# Designing a minibinder for a DUF1062 domain-containing protein

The target is a DUF1062 domain-containing protein from Oscillospiraceae.

Target sequence: MEHIDWEVQYLSLPAVRRHCQKCGGPSRFVCSGNFRVNAQRKSLDIWLIYRCACCHTTYNMDVYSRVRPDNIPPSELARFLQNDEQLAWQYATDNSVLQKNGVVLDTVDYRIQGLLPTPQMGKIQLQLHSRYALPVRVGTVLRKKMEFSAGELKILVESGRIWMDESDRRWIRRKLFYGCTLYMQLPPKEY

Starting binder: DEFENKEFEVEVIEDGKKRTGKAKLVKDKNGKLAFLIFFPDEGEKKERKITFDELAKTDMRNIPR

Predicted complex (target, then binder):
């Protein structure tokens, strides 16, 4: 059985959609990749900084609130202070942090790298990986890479040509987050 | 070592006054964190060490880029 790996990658830090008071309505807030760190009253407050795409007003998304310095790894604090790129990606895609802040990601811009499965490969195992949590449905990711219509994907799944190891048939609508494993046996091309 | 040598811009608030300076994050002999802060634009050349225990009287925040 042939094994194929797909790497699913954000093309840019994900933006969030929220109300912009200065613009007077819903707006897209772009992630700056920079943190704000306040140290006061023996505690730290840490935010990830976003800016309105239209008027550039600031939105500070909570990362830590009133955390004691002894409760944060020294290396992590230094990374916040230095605007570590990997750390910004981690928090900008962290579903728990986003939910606690009541923010919703804007449309995620991403690419999928890896070999395209063919009927000639027979039965294959397809592993999807994302370094950062991707809140896009597995079916959407699969359709984007394979260029399937929704109807084509539905037929392939219902005929047992694409499946997941568990018998849960709702995997198409589940969010990818960090990845999953799929199996395929594509039918021969008739035309 | 490289991690401890990187400077960042800070705003320090003490007795209602704001001062802009530069800081480094350092570790003491016990592995606890502190800030080494200096204010080059004010002609002050000595570094001031601010521990987190001292942050009860002095507020500090980074200046993001």
């Amino acid at each position: 059985m042939e094994h194929i790996d797909w790497e699913v990658q954000y093309l840019s830090l994900p933006a969030v959609r929220r109300h912009c008071q200065k613009c007077g309505g819903p707006s897209r807030f772009v992630c700056s990749g920079n943190f704000r760190v306040n140290a006061q009253r023996k505690s730290l407050d840490i935010w990830l900084i976003y800016r309105c795409a239209c008027c550039h007003t600031t939105y500070n998304m909570d990362v830590y609130s009133r955390v004691r310095p002894d409760n944060i790894p020294p290396s992590e604090l230094a990374r916040f202070l230095q605007n570590d790129e990997q750390l910004a990606w981690q928090y900008a895609t962290d579903n728990s942090v986003l939910q606690k802040n009541g923010v919703v990601l804007d449309t995620v811009d991403y690419r999928i790298q890896g070999l395209l499965p063919t009927p000639q490969m027979g039965k294959i195992q397809l592993q999807l990986h994302s370094r950062y949590a991707l809140p896009v449905r597995v079916g959407t990711v699969l359709r984007k890479k394979m260029e399937f219509s929704a109807g084509e994907l539905k037929i392939l799944v219902e005929s047992g040509r694409i499946w997941m190891d568990e018998s849960d048939r709702r995997w198409i609508r589940r969010k990818l987050f960090y990845g999953c494993t799929l199996y395929m046996q594509l039918p021969p091309k008739e035309y | 070592d490289e991690f401890e040598n990187k400077e960042f811009e800070v705003e320090v608030i003490e007795d209602g006054k704001k001062r802009t300076g530069k800081a480094k994050l350092v570790k003491d002999k016990n592995g606890k964190l502190a800030f080494l802060i200096f204010f080059p634009d004010e002609g002050e050349k000595k570094e001031r060490k601010i521990t987190f225990d001292e942050l009860a009287k002095t507020d500090m925040r980074n200046i993001p880029r």

All structures and outcomes here are computed predictions, and none has been checked by experiment.

## Step 1: P64W

P64W outperforms the starting design in silico. The binder's Pro64, in a loop near the C-terminus, rests against target Asn34 and Ile49. Tryptophan keeps these contacts and extends to Phe35 and Arg36, while binder Arg61 also settles against Arg36. The broad indole ring probably helps by covering strand surface that proline cannot reach. This design becomes the current lead.

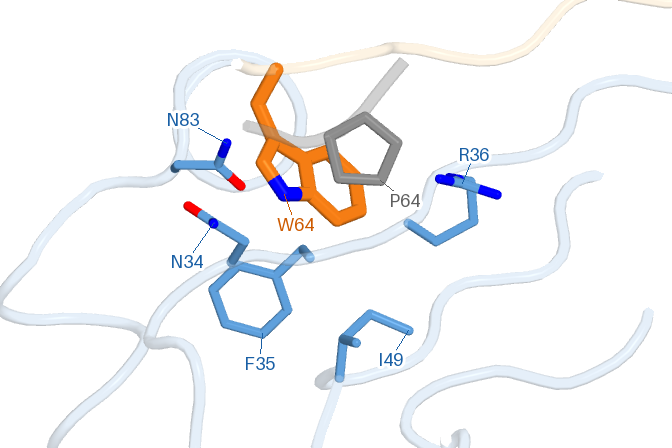
P64W near target Asn34, Phe35, Arg36 and Ile49, with the old side chain in gray, the new one in orange and target residues in blue. Only one of the repeated predictions is pictured each time, with dashes for its possible hydrogen bonds; the description keeps to bonds found in a majority of the models.

## Step 2: F8W

F8W underperforms the current lead by a wide margin in silico. Phe8, on the binder's first strand, lies against Leu81 of a target helix. With tryptophan there, the binder can no longer be placed reliably on the target, so there are no new contacts to compare. The larger ring may not fit the space that phenylalanine fills.

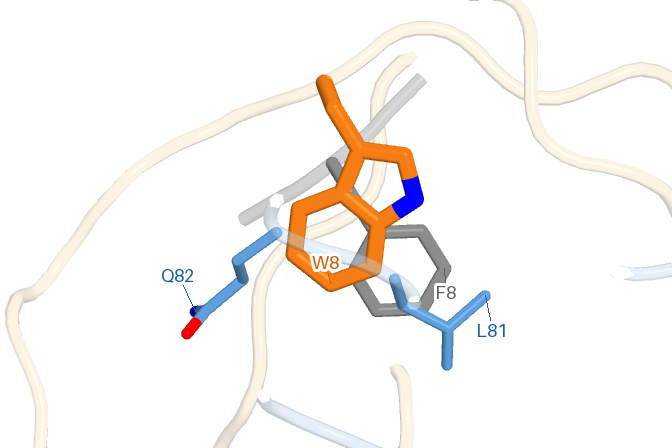
F8W beside target Leu81 and Gln82.

## Step 3: N62Q

With N62Q, the design underperforms heavily in silico. Asn62, on the binder's fifth strand, hydrogen-bonds through its side chain to the backbone of target Phe35 and Val37, and through its own backbone to Arg36 and Val37. Glutamine keeps the Val37 bonds and reaches Leu81, but loses the bonds to Phe35 and Arg36. Binder Arg61 also slips off Arg36, and Trp64 off target Phe35. The extra methylene seems to carry the amide past its best position, unsettling its neighbors.

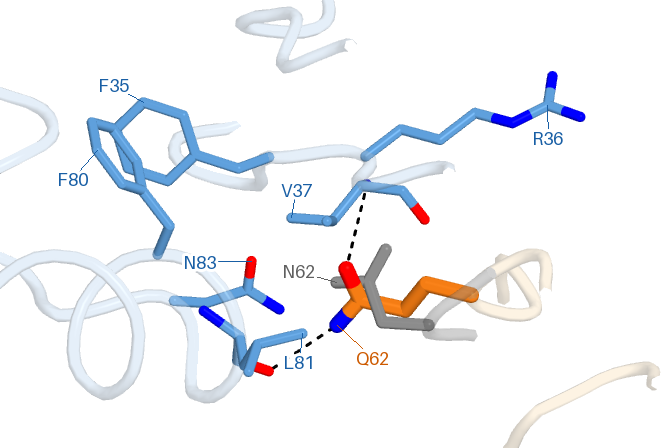
N62Q among target Phe35, Arg36, Val37 and Leu81.

## Step 4: E4M

E4M underperforms the current lead in silico. Neither glutamate nor methionine makes lasting contact with the target from this binder loop. Farther away, binder Trp64 gains a hydrogen bond to the backbone of target Phe35 and stops resting on Arg36. These shifts offer no clear explanation, though an exposed hydrophobic side chain generally gains little without a partner.

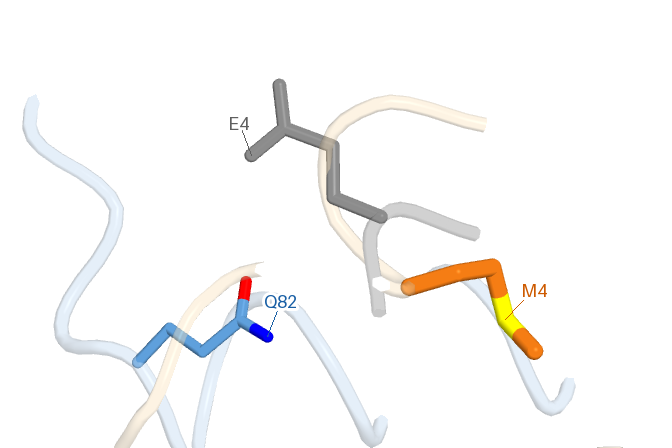
E4M with target Gln82.

## Step 5: K6V + W64P

Together, K6V + W64P underperform in silico. In the binder's N-terminal loop, Val6 still touches target Gln82 but lacks the backbone hydrogen bond that Lys6 makes to it. Pro64 retains only Ile49, giving up Asn34, Phe35 and Arg36, although binder Arg65 picks up a backbone hydrogen bond to Asn34. Given step 1, losing tryptophan is the likely cost, but the valine's effect cannot be separated out.

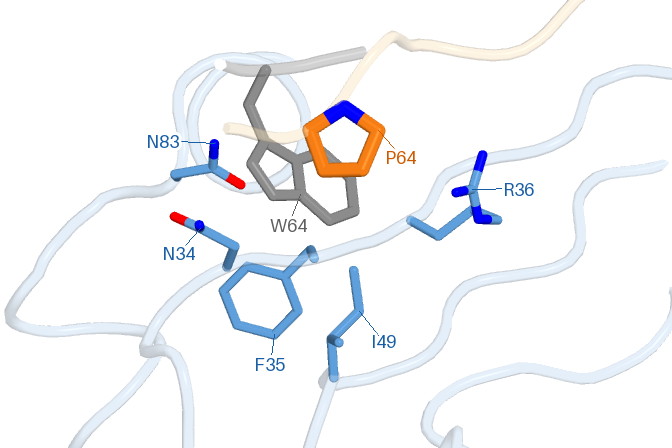
W64P near target Asn34, Phe35, Arg36 and Ile49.

## Step 6: D53L

In silico, D53L performs on a par with the current lead. The binder's loop residue Asp53 only grazes target Lys42, whereas leucine sits against it. Binder Asp1 also gains contact with target Pro74 and a hydrogen bond to Ser75. Touching a flexible lysine apparently adds little, and the change is not kept.

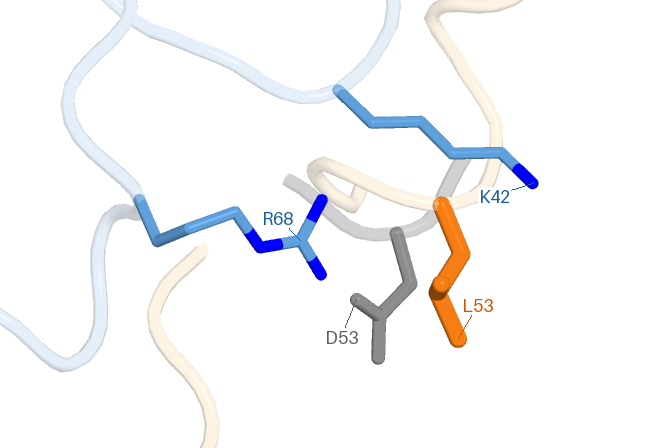
D53L near target Lys42 and Arg68.

## Step 7: L55I

L55I neither outperforms nor underperforms in silico. Leu55, in a binder loop, leans on target Ala39 and forms a backbone-to-backbone hydrogen bond with Arg41. Isoleucine holds no persistent target contact, so those particular interactions appear dispensable, at least with a side chain of the same size. The current lead keeps leucine.

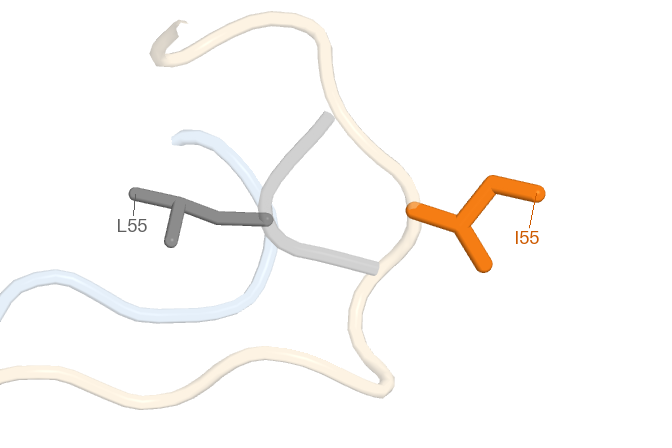
L55I, with the old binder overlaid on the new pose and no target residue near enough to draw.

## Step 8: F52W + M60V

The pair F52W + M60V comes out level with the current lead in silico. Like phenylalanine, tryptophan at binder loop position 52 lies against target Leu44 and Pro69. On the fifth strand, Val60 preserves methionine's backbone pairing with target Ala39. A backbone hydrogen bond to target Gln82 passes from binder Lys6 to Glu7. Both positions seem to accept another hydrophobic residue, though opposing effects could cancel. Neither change is carried forward.

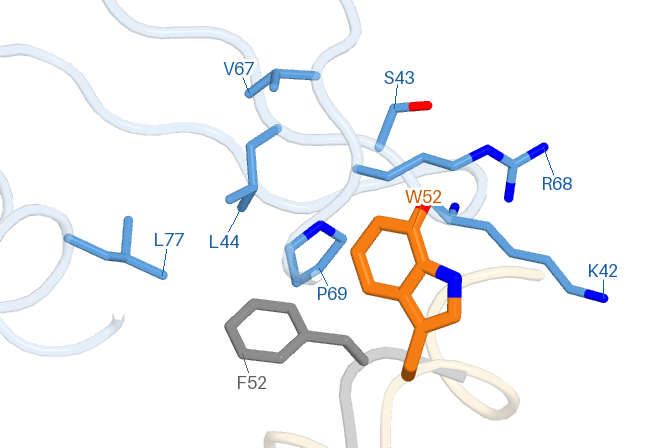
F52W near target Lys42, Leu44 and Pro69.

## Step 9: R61E + W64H

R61E + W64H underperforms severely in silico. Binder Arg61 lies against target Asn38 and the like-charged Arg36, so glutamate might seem a natural partner. Histidine, meanwhile, offers less surface than Trp64 to the patch from target Asn34 to Arg36 and Ile49. The variant yields no dependable model of the complex, and either change, or both, could be responsible.

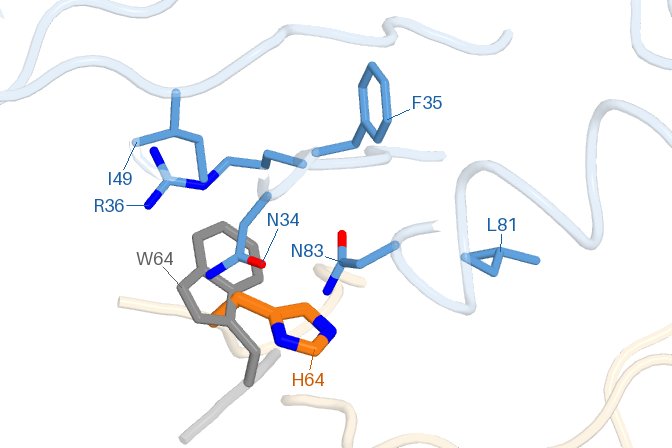
W64H near target Asn34, Phe35, Arg36 and Ile49.

## Step 10: F3E + N62Q

Combining F3E + N62Q gives a design that greatly underperforms in silico. Binder Phe3 reaches from its loop to Ser75 on the target helix, and Asn62 bonds to the target strand from Phe35 to Val37. With both replaced, the binding arrangement is too uncertain to interpret. N62Q is already very costly alone, so this step says little about glutamate at position 3.

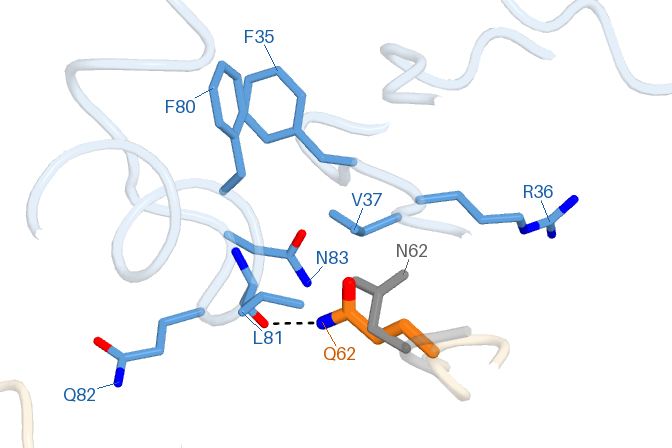
N62Q, from the paired change, among target Phe35, Arg36, Val37 and Leu81.

## Step 11: L55A

L55A sharply underperforms the current lead in silico. Alanine only brushes target Ala39. The backbone bond to Arg41 shifts to binder Ala56, which also meets Lys42, and binder Leu25 loses target Leu77. Since isoleucine is tolerated without lasting target contacts, lost contact at position 55 is an insufficient explanation. A bulky hydrophobic side chain may instead be needed to support the binder's own shape.

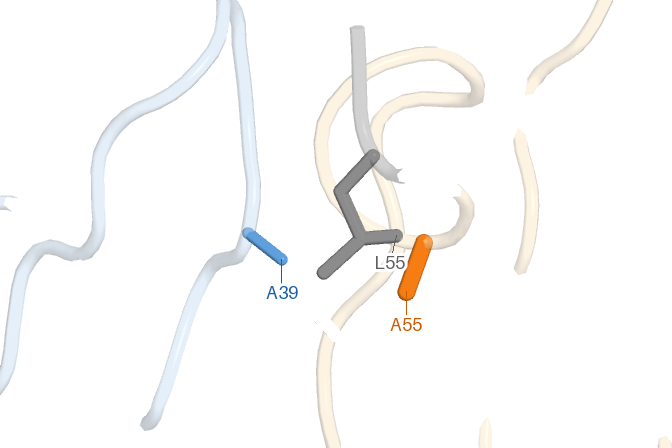
L55A near target Ala39, with the old binder overlaid on the new pose.

## Step 12: E2S + D53N

E2S + D53N roughly matches the current lead in silico. Binder Glu2 has no regular target partner, and serine merely skims Ser75. Asn53 is as marginally engaged with target Lys42 as aspartate is. Along with step 6, this suggests that a negative charge at 53 matters little. Both changes are set aside.

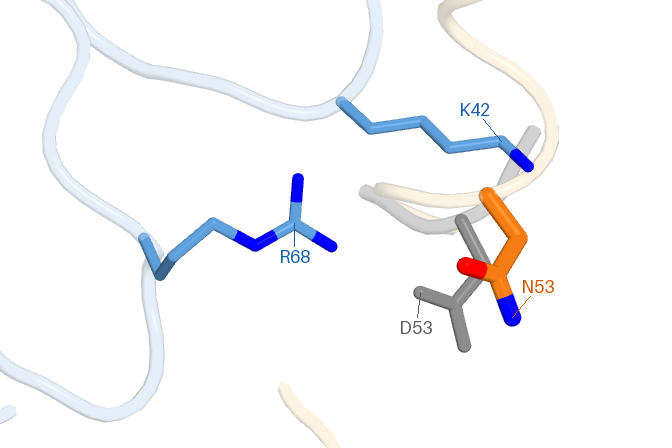
D53N near target Lys42 and Arg68.

## Step 13: D59R

D59R outperforms the current lead in silico. On the binder's fifth strand, both aspartate and arginine contact target Gln40, and the only other difference is that binder Arg61 leaves Asn38. The contacts do not account for the gain. Arginine's long side chain may cover this polar surface better, but no new salt bridge appears. The current lead now carries P64W + D59R.

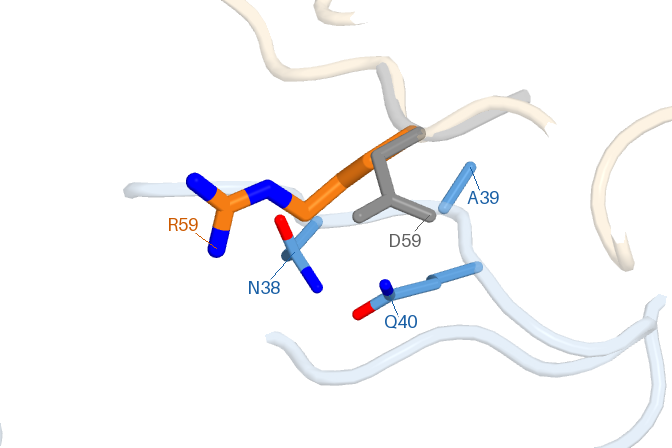
D59R beside target Asn38, Ala39 and Gln40.

## Step 14: K6V + M60I

Made together, K6V + M60I outperform the current lead in silico. Binder Val6 keeps lysine's contact with target Gln82 and adds Ala78 on the helix. Ile60 maintains the backbone pairing with target Ala39. Elsewhere, binder Phe52 gains Ala39 and Asn62 gains Leu81. Valine may suit the small nonpolar Ala78, and beta-branched isoleucine may steady the strand, but neither can be credited alone. Both join the current lead.

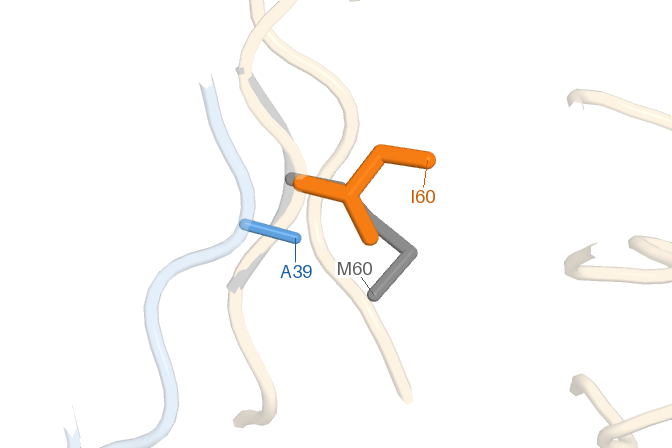
M60I next to target Ala39.

## Step 15: I60A

The I60A variant underperforms in silico. Its backbone still pairs with target Ala39. Binder Asn62 loses a hydrogen bond to the backbone of Leu81, while it gains side contact with Arg36 and binder Arg61 regains Asn38. Methionine, valine, isoleucine and alanine all make the Ala39 bond, so the larger side chains probably contribute by bracing the strand. Isoleucine stays.

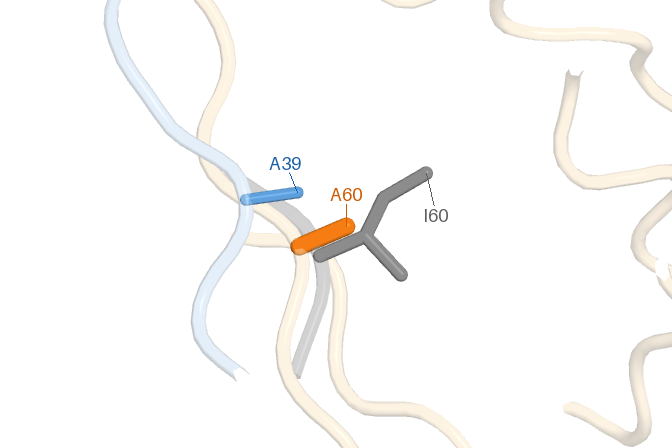
I60A next to target Ala39.

## Step 16: F3L + F8Y

F3L + F8Y underperforms the current lead in silico. Binder Leu3 retains phenylalanine's contact with target Pro74, but Tyr8 holds only Leu81 and lets go of Gln82. Binder Val6 loses Ala78, and Asn62 loses both its hydrogen bond and its packing with Leu81. As with tryptophan in step 2, enlarging Phe8 may disturb the fit against the helix, although F3L could share the cost. Both phenylalanines remain.

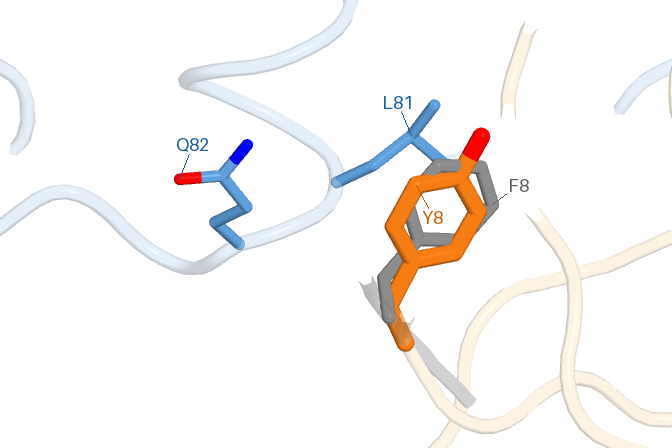
F8Y beside target Leu81 and Gln82.

## What this target wants

The best design comes from step 14 and carries K6V + D59R + M60I + P64W. It far outperforms the starting design in silico, and its interface is predicted with confidence.

Final binder: DEFENVEFEVEVIEDGKKRTGKAKLVKDKNGKLAFLIFFPDEGEKKERKITFDELAKTRIRNIWR

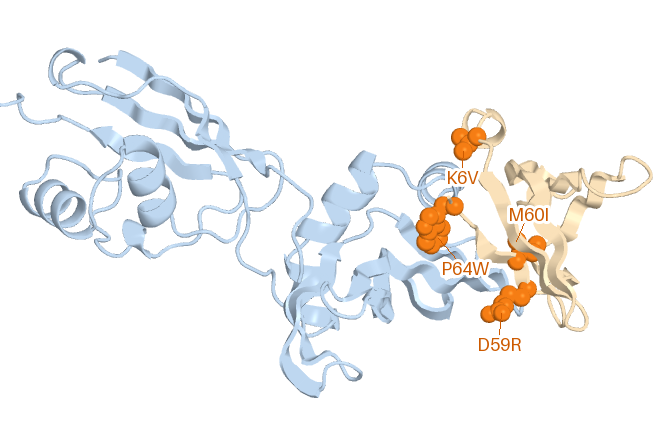
The final complex, with the target in pale blue, the binder in pale orange and side chains that differ from the start as orange spheres.

Along the target strand from Asn34 to Gln40, the predictions favor backbone pairing with well-fitted side chains. Binder position 62 prefers asparagine, whose short amide reaches the target backbone, and position 64 prefers tryptophan, spread from Asn34 to Arg36 and onto Ile49. Arginine is favored at 59, against Asn38 and Gln40, as is a sizeable hydrophobic residue such as isoleucine at 60.

On the target helix from Pro74 to Gln82, the modelled interface is mainly nonpolar, carried by binder Phe3, Val6, Phe8, Leu25 and Leu33. Binder Phe35 bridges target Ala39 and Leu81, though it is never varied, nor are Leu25 and Leu33. An aromatic ring at 52 covers target Leu44 and Pro69, while 55 accepts leucine or isoleucine. Positions 2 and 53 appear permissive.

The predictions argue against lengthening Asn62, enlarging Phe8, cutting 55 or 60 down to alanine, giving up Trp64 and placing methionine at 4. They also give no support for reversing Arg61's charge to match target Arg36, although that change is tried only alongside W64H.